Substitutions in a nanobody against a Fictibacillus SCP-2 protein

The target is an SCP-2 sterol transfer family protein from Fictibacillus.

Target sequence: MNWDQWVNDIQKTEFLRPLVGNEAAKVSTEGKTICFTFTNTITGKERSILLSGHDEELRLVCTGECTLSTLIKKGKLSFTGTYREQLKLDSLLYLARSEQSRPKEMV

Starting nanobody, numbered sequentially along the chain: QVQLVESGGGLVQAGGSLRLSCAASGFTNNYNPMGWYRQAPGKQRELVAAIFILGQADYGDSVKGRFTISRGNAKNTVYLQMNSLSVEDTAVYYCAREREFSVYSDDSDESYYWGQGTQVTVSS

Modelled complex:
Amino acid sequence: MNWDQWVNDIQKTEFLRPLVGNEAAKVSTEGKTICFTFTNTITGKERSILLSGHDEELRLVCTGECTLSTLIKKGKLSFTGTYREQLKLDSLLYLARSEQSRPKEMV
Amino acid sequence: QVQLVESGGGLVQAGGSLRLSCAASGFTNNYNPMGWYRQAPGKQRELVAAIFILGQADYGDSVKGRFTISRGNAKNTVYLQMNSLSVEDTAVYYCAREREFSVYSDDSDESYYWGQGTQVTVSS
């Protein structure tokens, strides 16, 4: 999966904008670390969450072959967020993959 | 107009069970987490249970193992099965839905739509 394309799709997709909820939802990469940065537009609070692991495990999460929760439980990925944030991120990745993978109807 | 309507509250003896229901209407999607919070007199509102689109659930420590949250077939209805109730479970139970789906967790009142609440009273 191309992370720049995924980030761009999330920010531009009107279906996904309510899901992310705030304008400061940013995704960046450095080496084997993915940083998710969220800003609550009501309170102004900012939260950064780091996801780290080997490329194969990161790819499995991004492609939907494994959930984030499964790989964290197995010790294959490290994650700096709370359990609730883990569940929300799993939900976001699921919705993003479902939108990208859903067959388009031809008229 | 968005609405959350709770039902199923009432009086029950300790050790008994109740099932709460929450029907959501007026929302354009069913992706946002829904759940239950409760508030006893003189206490802060606390998380009871939340359910996410993949069916995963998060529970407050004091109810884990006794309460189960589930989502109905229409996905705009959530249920809370409450077993092994004790007097400490007496509270007003509120259905809640996040206004916007966000990975950042914030339990402030502004982040949620709230129902009017349903009273659960557990007698000893």
């Amino acid at each position: 999966m191309n992370w720049d394309q995924w980030v761009n799709d999330i920010q531009k997709t009107e279906f996904l904008r309510p899901l992310v909820g705030n304008e400061a939802a940013k995704v960046s990469t450095e080496g084997k670390t993915i940083c998710f940065t969220f800003t609550n537009t009501i309170t102004g609070k900012e939260r950064s969450i780091l996801l780290s692991g080997h490329d194969e495990e990161l790819r499995l999460v991004c492609t939907g072959e494994c959930t984030l929760s499964t790989l964290i439980k197995k010790g294959k990925l490290s994650f700096t967020g709370t359990y609730r944030e883990q569940l929300k991120l799993d939900s976001l990745l699921y919705l993003a993959r479902s939108e990208q993978s859903r067959p388009k109807e031809m008229v | 107009q968005v609405q959350l309507v709770e039902s199923g509250g009432g009086l029950v003896q300790a050790g008994g069970s109740l099932r709460l229901s929450c029907a959501a209407s007026g929302f354009t999607n069913n992706y946002n987490p829904m759940g239950w919070y409760r508030q006893a007199p003189g206490k802060q509102r606390e998380l009871v249970a939340a359910i996410f689109i993949l069916g995963q659930a998060d529970y407050g420590d004091s109810v884990k193992g006794r309460f189960t949250i589930s989502r109905g077939n229409a996905k705009n209805t959530v249920y809370l099965q409450m077993n092994s109730l004790s007097v400490e479970d007496t509270a007003v139970y509120y259905c809640a839905r996040e206004r916007e789906f966000s990975v950042y967790s914030d339990d402030s009142d502004e982040s949620y739509y709230w129902g009017q609440g349903t009273q659960v009273t557990v007698s000893s």

Every structure and every effect on binding that follows is a computed prediction, not a laboratory measurement.

1. After S to T at position 105, in the binder's CDR3, predicted binding to the target is tentatively unchanged. The serine only brushes target R84, E85 and K88, while the threonine forms a hydrogen bond to K88. That bond brings no evident gain, so the starting sequence remains our working design.

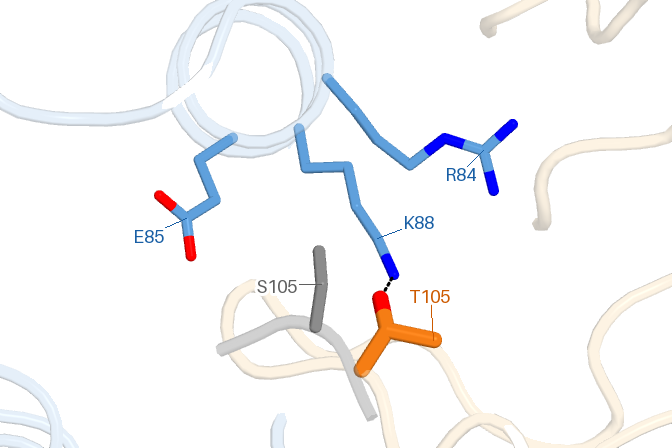
S to T at position 105 near target R84, E85 and K88, with the old side chain in gray, the new one in orange and target residues in blue. Dashes in these pictures mark polar contacts in a single prediction; some don't hold up in repeat predictions, and the text doesn't count them.

2. V to K at position 103, also in CDR3, probably impairs binding, according to the prediction. The valine rests against target F38, E85, K88 and L89, whereas the lysine variant cannot be placed reliably. A likely reason is that a positive charge sits poorly among greasy side chains and beside the target's own K88. We keep the valine.

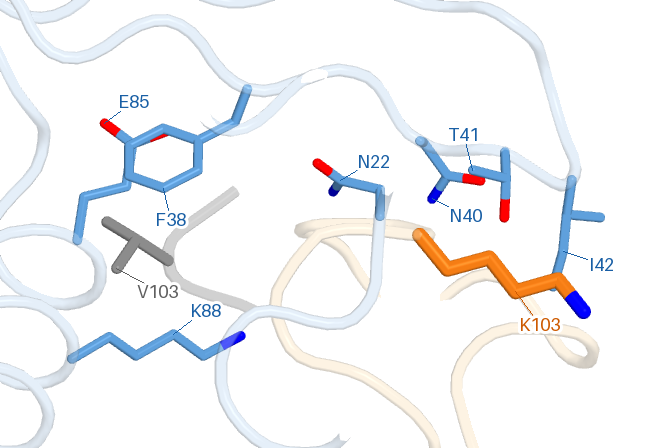
V to K at position 103, with the variant laid onto the earlier design's pose near target F38, N40, E85 and K88.

3. The binder with Y to I at position 112, late in CDR3, is a predicted hit comparable to the working design. The tyrosine hydrogen-bonds to target R84, and the isoleucine makes no lasting contact. Elsewhere, binder V103 gains a backbone hydrogen bond to target E23 but loses touch with L89, and binder S105 gains a hydrogen bond to target K88. These shifts may offset one another, and the substitution is not carried forward.

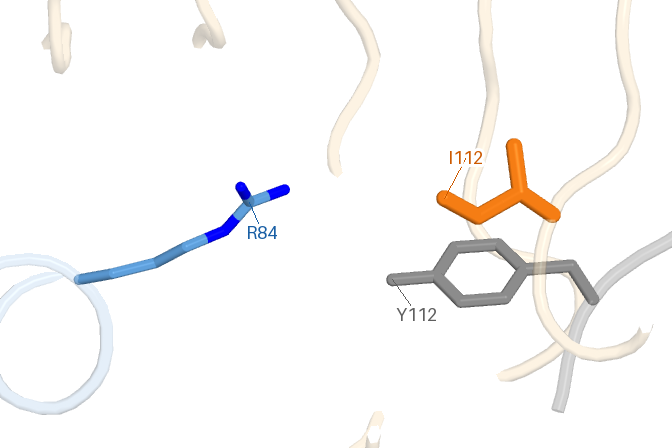
Y to I at position 112, shown with target R84.

4. F to Q at position 52, in CDR2, weakens modelled binding. The phenylalanine lies against target R84, L87 and K88; with glutamine, no dependable pose emerges. Remember that arginine and lysine have long hydrocarbon stems beneath their charges. Together with a leucine, they plausibly offer a surface better suited to a ring than to a polar amide. F52 stays.

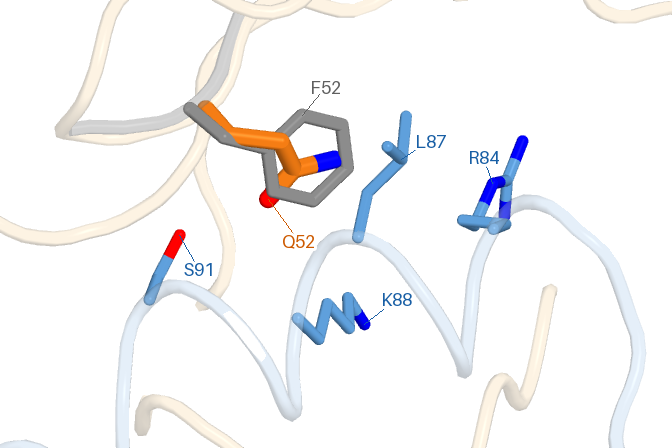
F to Q at position 52, shown with target R84, L87, K88 and S91.

5. After V to F at position 103, predicted binding to the target is tentatively improved. The phenylalanine keeps the valine's contacts with target F38, E85, K88 and L89, reaches further to I49 and L92, and adds a backbone hydrogen bond to E23. The ring seems to fill a largely hydrophobic pocket between the target's strands and a helix, which valine only partly occupies. This variant becomes the working design.

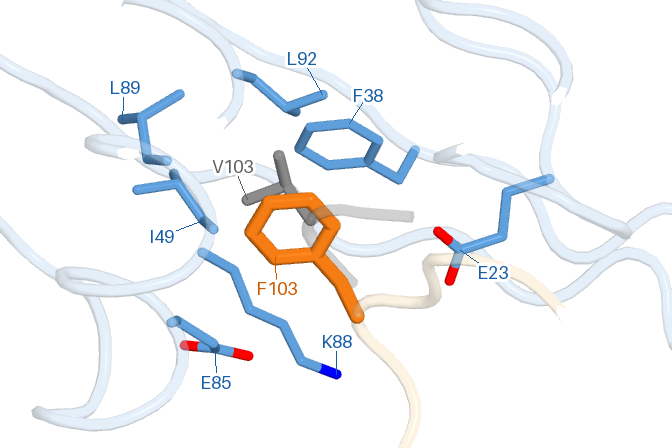
V to F at position 103, among target E23, F38, I49, E85, K88, L89 and L92.

6. F to W at position 52 probably impairs binding, and the predicted loss is large. Yet the tryptophan touches the same target residues as the phenylalanine: R84, L87 and K88. The contacts therefore do not explain the result, though the bulkier indole may fit the space badly. We keep F52.

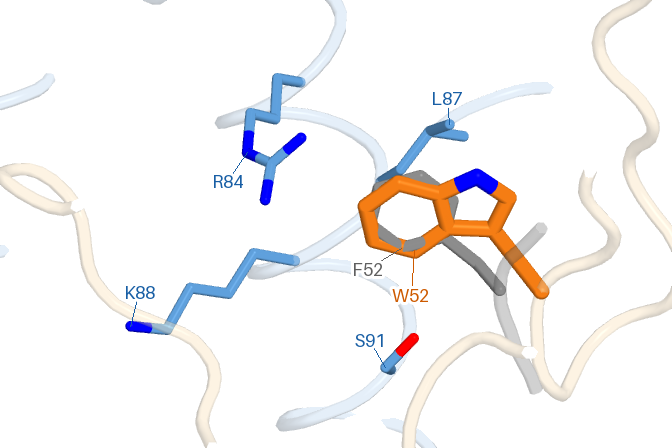
F to W at position 52, beside target R84, L87, K88 and S91.

7. The binder with S to Q at position 102, in CDR3, is expected to bind about as well as the working design. The serine's hydrogen bond to target E23 gives way to packing against that residue, while the backbone hydrogen bond to target K88 survives. Binder Y104 also loses its packing with target E23 and N40. The backbone may matter more here than the side chain, and we stay with serine.

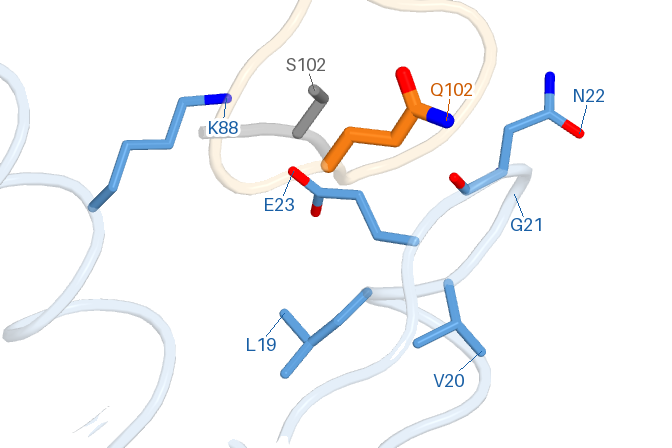
S to Q at position 102, near target L19 through E23 and K88.

8. F to L at position 103 weakens predicted binding. Leucine still touches target F38 and K88, but gives up I49, E85, L89 and L92, along with the backbone hydrogen bond to E23. Being hydrophobic is apparently not enough: this pocket seems to reward the reach and flat face of the ring. F103 is retained.

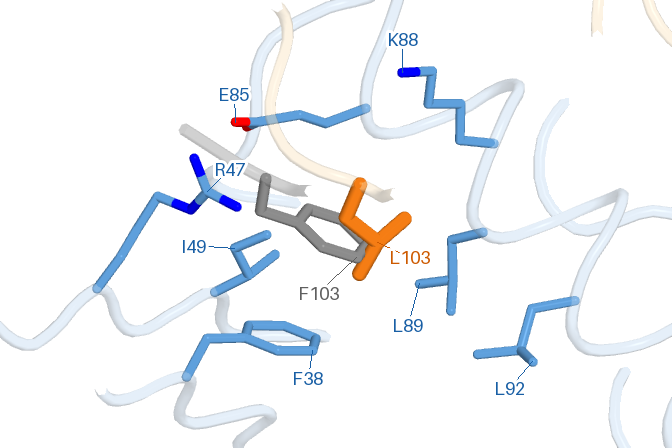
F to L at position 103, among target F38, I49, E85, K88, L89 and L92.

9. After F to I at position 52, computed binding to the target is tentatively reduced. Isoleucine holds on to target L87 but not R84 or K88. Binder P33 picks up contact with target K88, while binder L54 loses target D90. With glutamine, tryptophan and isoleucine all faring worse, the site appears to want both phenylalanine's size and its shape, and we leave it in place.

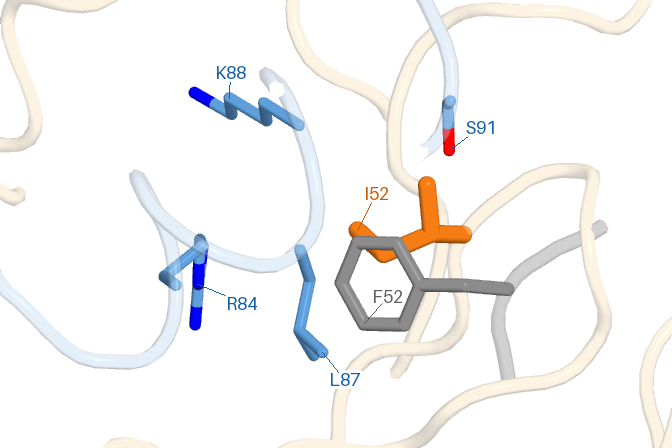
F to I at position 52, next to target R84, L87, K88 and S91.

10. Y to N at position 31, in CDR1, probably makes no difference to predicted binding. Both side chains rest against target L95. Since a small amide can stand in for the tyrosine, the aromatic ring seems dispensable here. The working design keeps Y31.

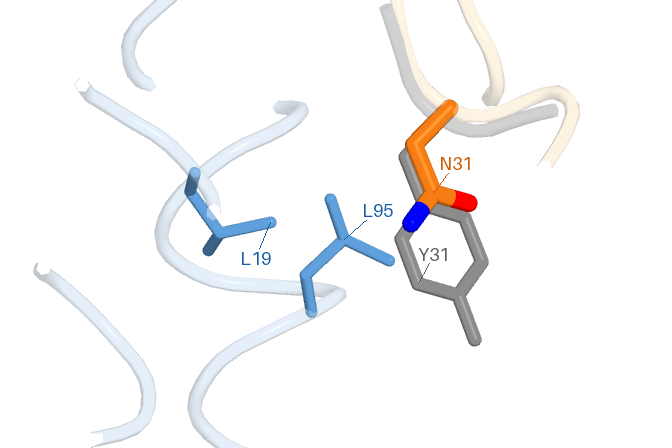
Y to N at position 31, shown with target L19 and L95.

11. The binder with F to N at position 103 is a weaker predicted hit than the working design. All the ring's packing disappears, as does the backbone hydrogen bond to target E23, and the asparagine has only a backbone hydrogen bond to K88. The loop rearranges: binder Y104 trades packing with target E23 and N40 for I49, E85 and K88, and binder S102 loses its hydrogen bond to target E23. The tyrosine seems to move toward the vacated pocket without making up the loss, so we keep F103.

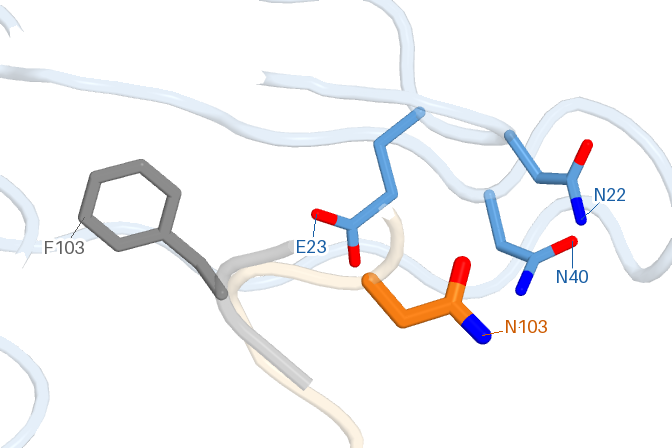
F to N at position 103, with the old binder laid onto the new pose near target N22, E23 and N40.

12. A to I at position 57, in CDR2, weakens computed binding. Alanine and isoleucine alike only graze target Y83 and L87, so the extra bulk buys no new packing. Over in CDR3, binder Y104 loses contact with target E23, but the local contacts offer no clear explanation. A57 stays.

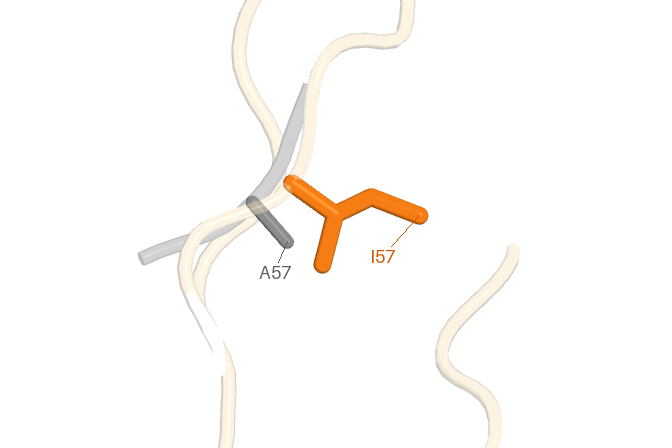
A to I at position 57, with no target residue close enough to be drawn.

13. After F to D at position 101, in CDR3, predicted binding to the target is tentatively reduced. The phenylalanine sits against target K88, S91 and L92, while the aspartate merely skims V20. New backbone hydrogen bonds join binder A57 to target Y83 and binder F103 to target K88, but binder Y104 loses its packing with target E23 and N40. The likely cost is replacing a well-packed ring with a short, charged group that prefers water. We keep F101.

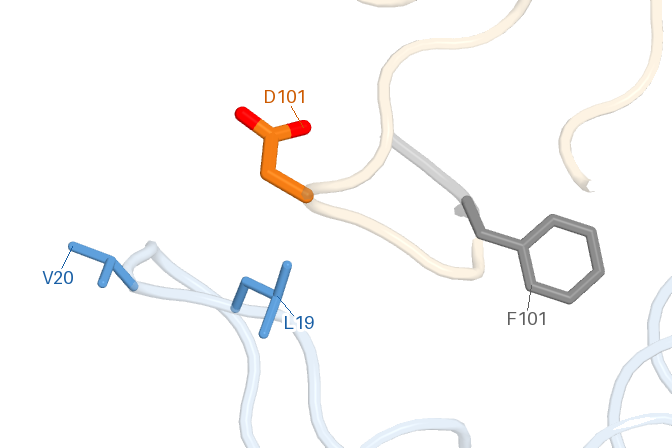
F to D at position 101, with the old binder laid onto the new pose near target L19 and V20.

14. Q to Y at position 56, in CDR2, probably makes no difference to modelled binding. The glutamine hydrogen-bonds to target S69 and leans on L87. The tyrosine hydrogen-bonds to T67 and T70 instead, and lies against T67, S69 and L87. This looks like an even exchange of polar partners, and Q56 remains.

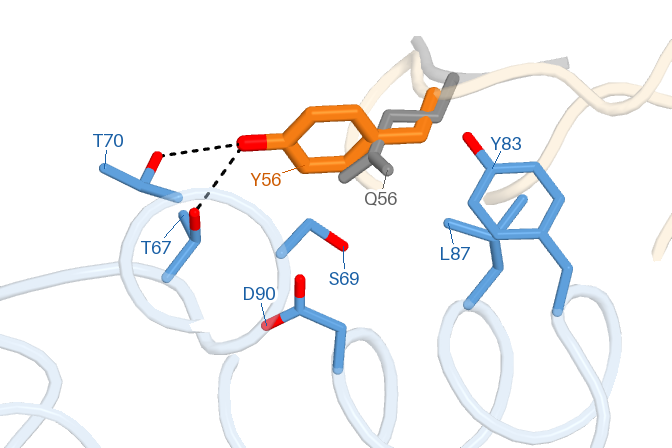
Q to Y at position 56, near target T67, S69, T70 and L87.

15. The binder with S to L at position 102 is predicted to be on a par with the working design. Leucine gives up the hydrogen bond to target E23 and settles against G21 and E23, while the backbone hydrogen bond to K88 again persists. Serine, glutamine and leucine all share that bond, which may be why the position is tolerant. We keep the serine.

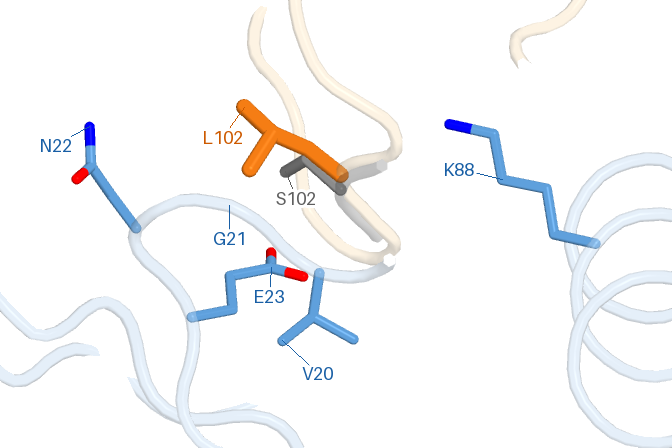
S to L at position 102, beside target V20 through E23 and K88.

16. Q to R at position 56 weakens predicted binding. Arginine trades the hydrogen bond to target S69 for one to T67, touches S69 and L87, and forms a salt bridge with D90. These contacts look attractive and do not account for the loss. Perhaps ordering and desolvating a long, charged side chain costs more than the bridge returns, a price that neutral glutamine and tyrosine largely avoid. Q56 stays.

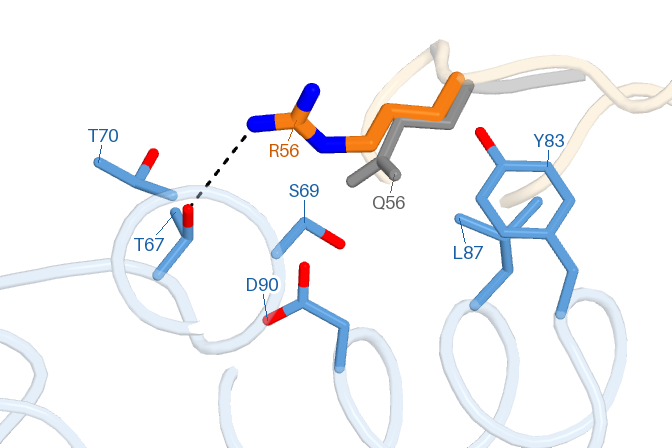
Q to R at position 56, near target T67, S69, L87 and D90.

17. After Y to L at position 31, modelled binding to the target is tentatively reduced. The tyrosine's packing with target L95 dwindles to a glancing touch, and binder Y104 loses contact with target E23. Recall that asparagine maintains the L95 contact and is tolerated, so keeping that contact may matter more than being hydrophobic. We retain Y31.

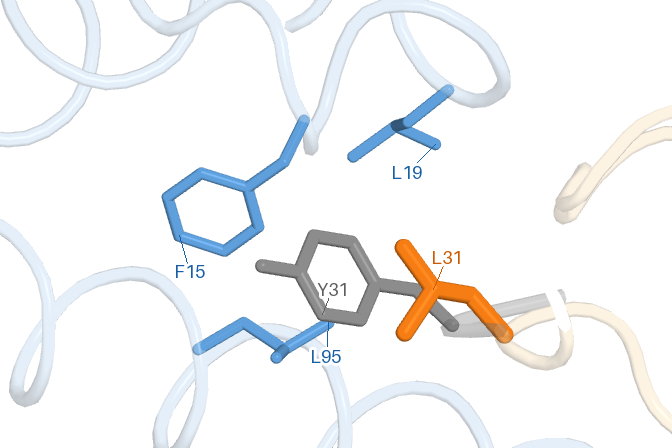
Y to L at position 31, shown with target F15, L19 and L95.

18. Y to T at position 104, in CDR3, probably improves binding, and the predicted gain is large. The tyrosine lies across target E23, T39, N40, K45 and R47, hydrogen-bonding to the backbone of F38, K45, E46 and R47. The threonine makes backbone hydrogen bonds to E23 and K45, adds a side-chain hydrogen bond to E23, and fits against E23, F38, T39, K45 and E46. A compact side chain with a hydroxyl plausibly lets the loop itself settle closer to the target's strands. This variant, which also carries F103, becomes the working design.

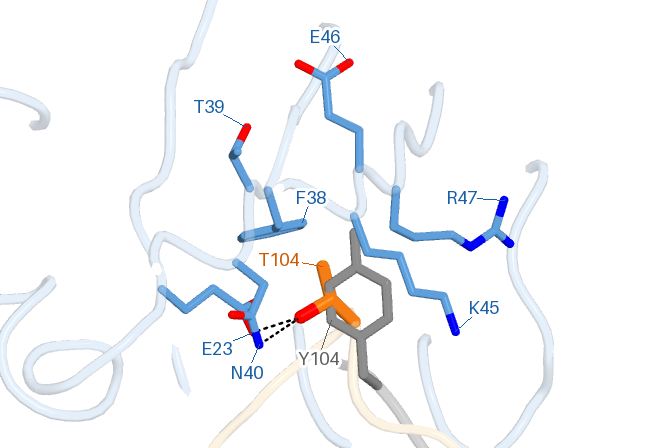
Y to T at position 104, among target E23, F38, T39, N40, K45, E46 and R47.

19. The binder with F to S at position 103 is a far weaker predicted hit than the working design. With T104 beside it, the phenylalanine contacts target L19, F38, I49, E85, K88 and L89 and keeps its backbone hydrogen bond to E23. The serine variant yields no trustworthy pose, presumably because so small and polar a residue leaves the pocket empty. F103 stays.

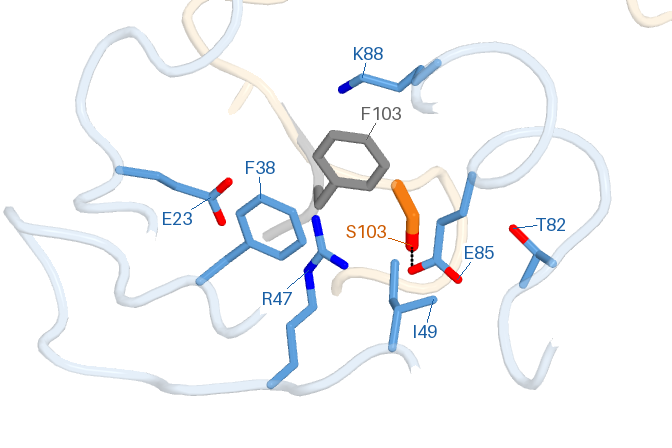
F to S at position 103, shown with target E23, F38, I49, E85 and K88.

The best design overall is variant 18, which combines V to F at position 103 with Y to T at position 104. It is predicted to bind far better than the starting nanobody, and its interface is modelled with confidence.

Final sequence: QVQLVESGGGLVQAGGSLRLSCAASGFTNNYNPMGWYRQAPGKQRELVAAIFILGQADYGDSVKGRFTISRGNAKNTVYLQMNSLSVEDTAVYYCAREREFSFTSDDSDESYYWGQGTQVTVSS

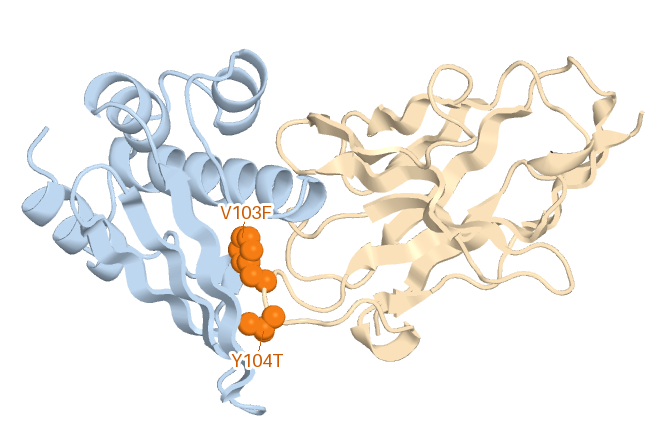
The whole final complex, with the target in pale blue, the binder in pale orange and the side chains that differ from the start, F103 and T104, as orange spheres.

So what does this target want from a binder? In CDR3, the predictions favor phenylalanine at 103, in the pocket lined by target F38, I49 and L89, and a compact, hydrogen-bonding threonine at 104, against target E23 and K45. They also favor keeping phenylalanine at 101, against target K88, S91 and L92, and at 52 in CDR2, against target R84, L87 and K88. Binder E98 forms salt bridges with target R84 and K88, and binder I53, L54 and D58 add packing, though no variant tests these positions.

The predictions leave room for glutamine or leucine at binder position 102, threonine at 105, isoleucine at 112, asparagine at 31 and tyrosine at 56, without rewarding any of them. They argue against smaller, polar or charged residues at 103, aspartate at 101, and glutamine, isoleucine or especially tryptophan at 52. Leucine at 31 and isoleucine at 57 are also disfavored, as is arginine at 56, despite its salt bridge.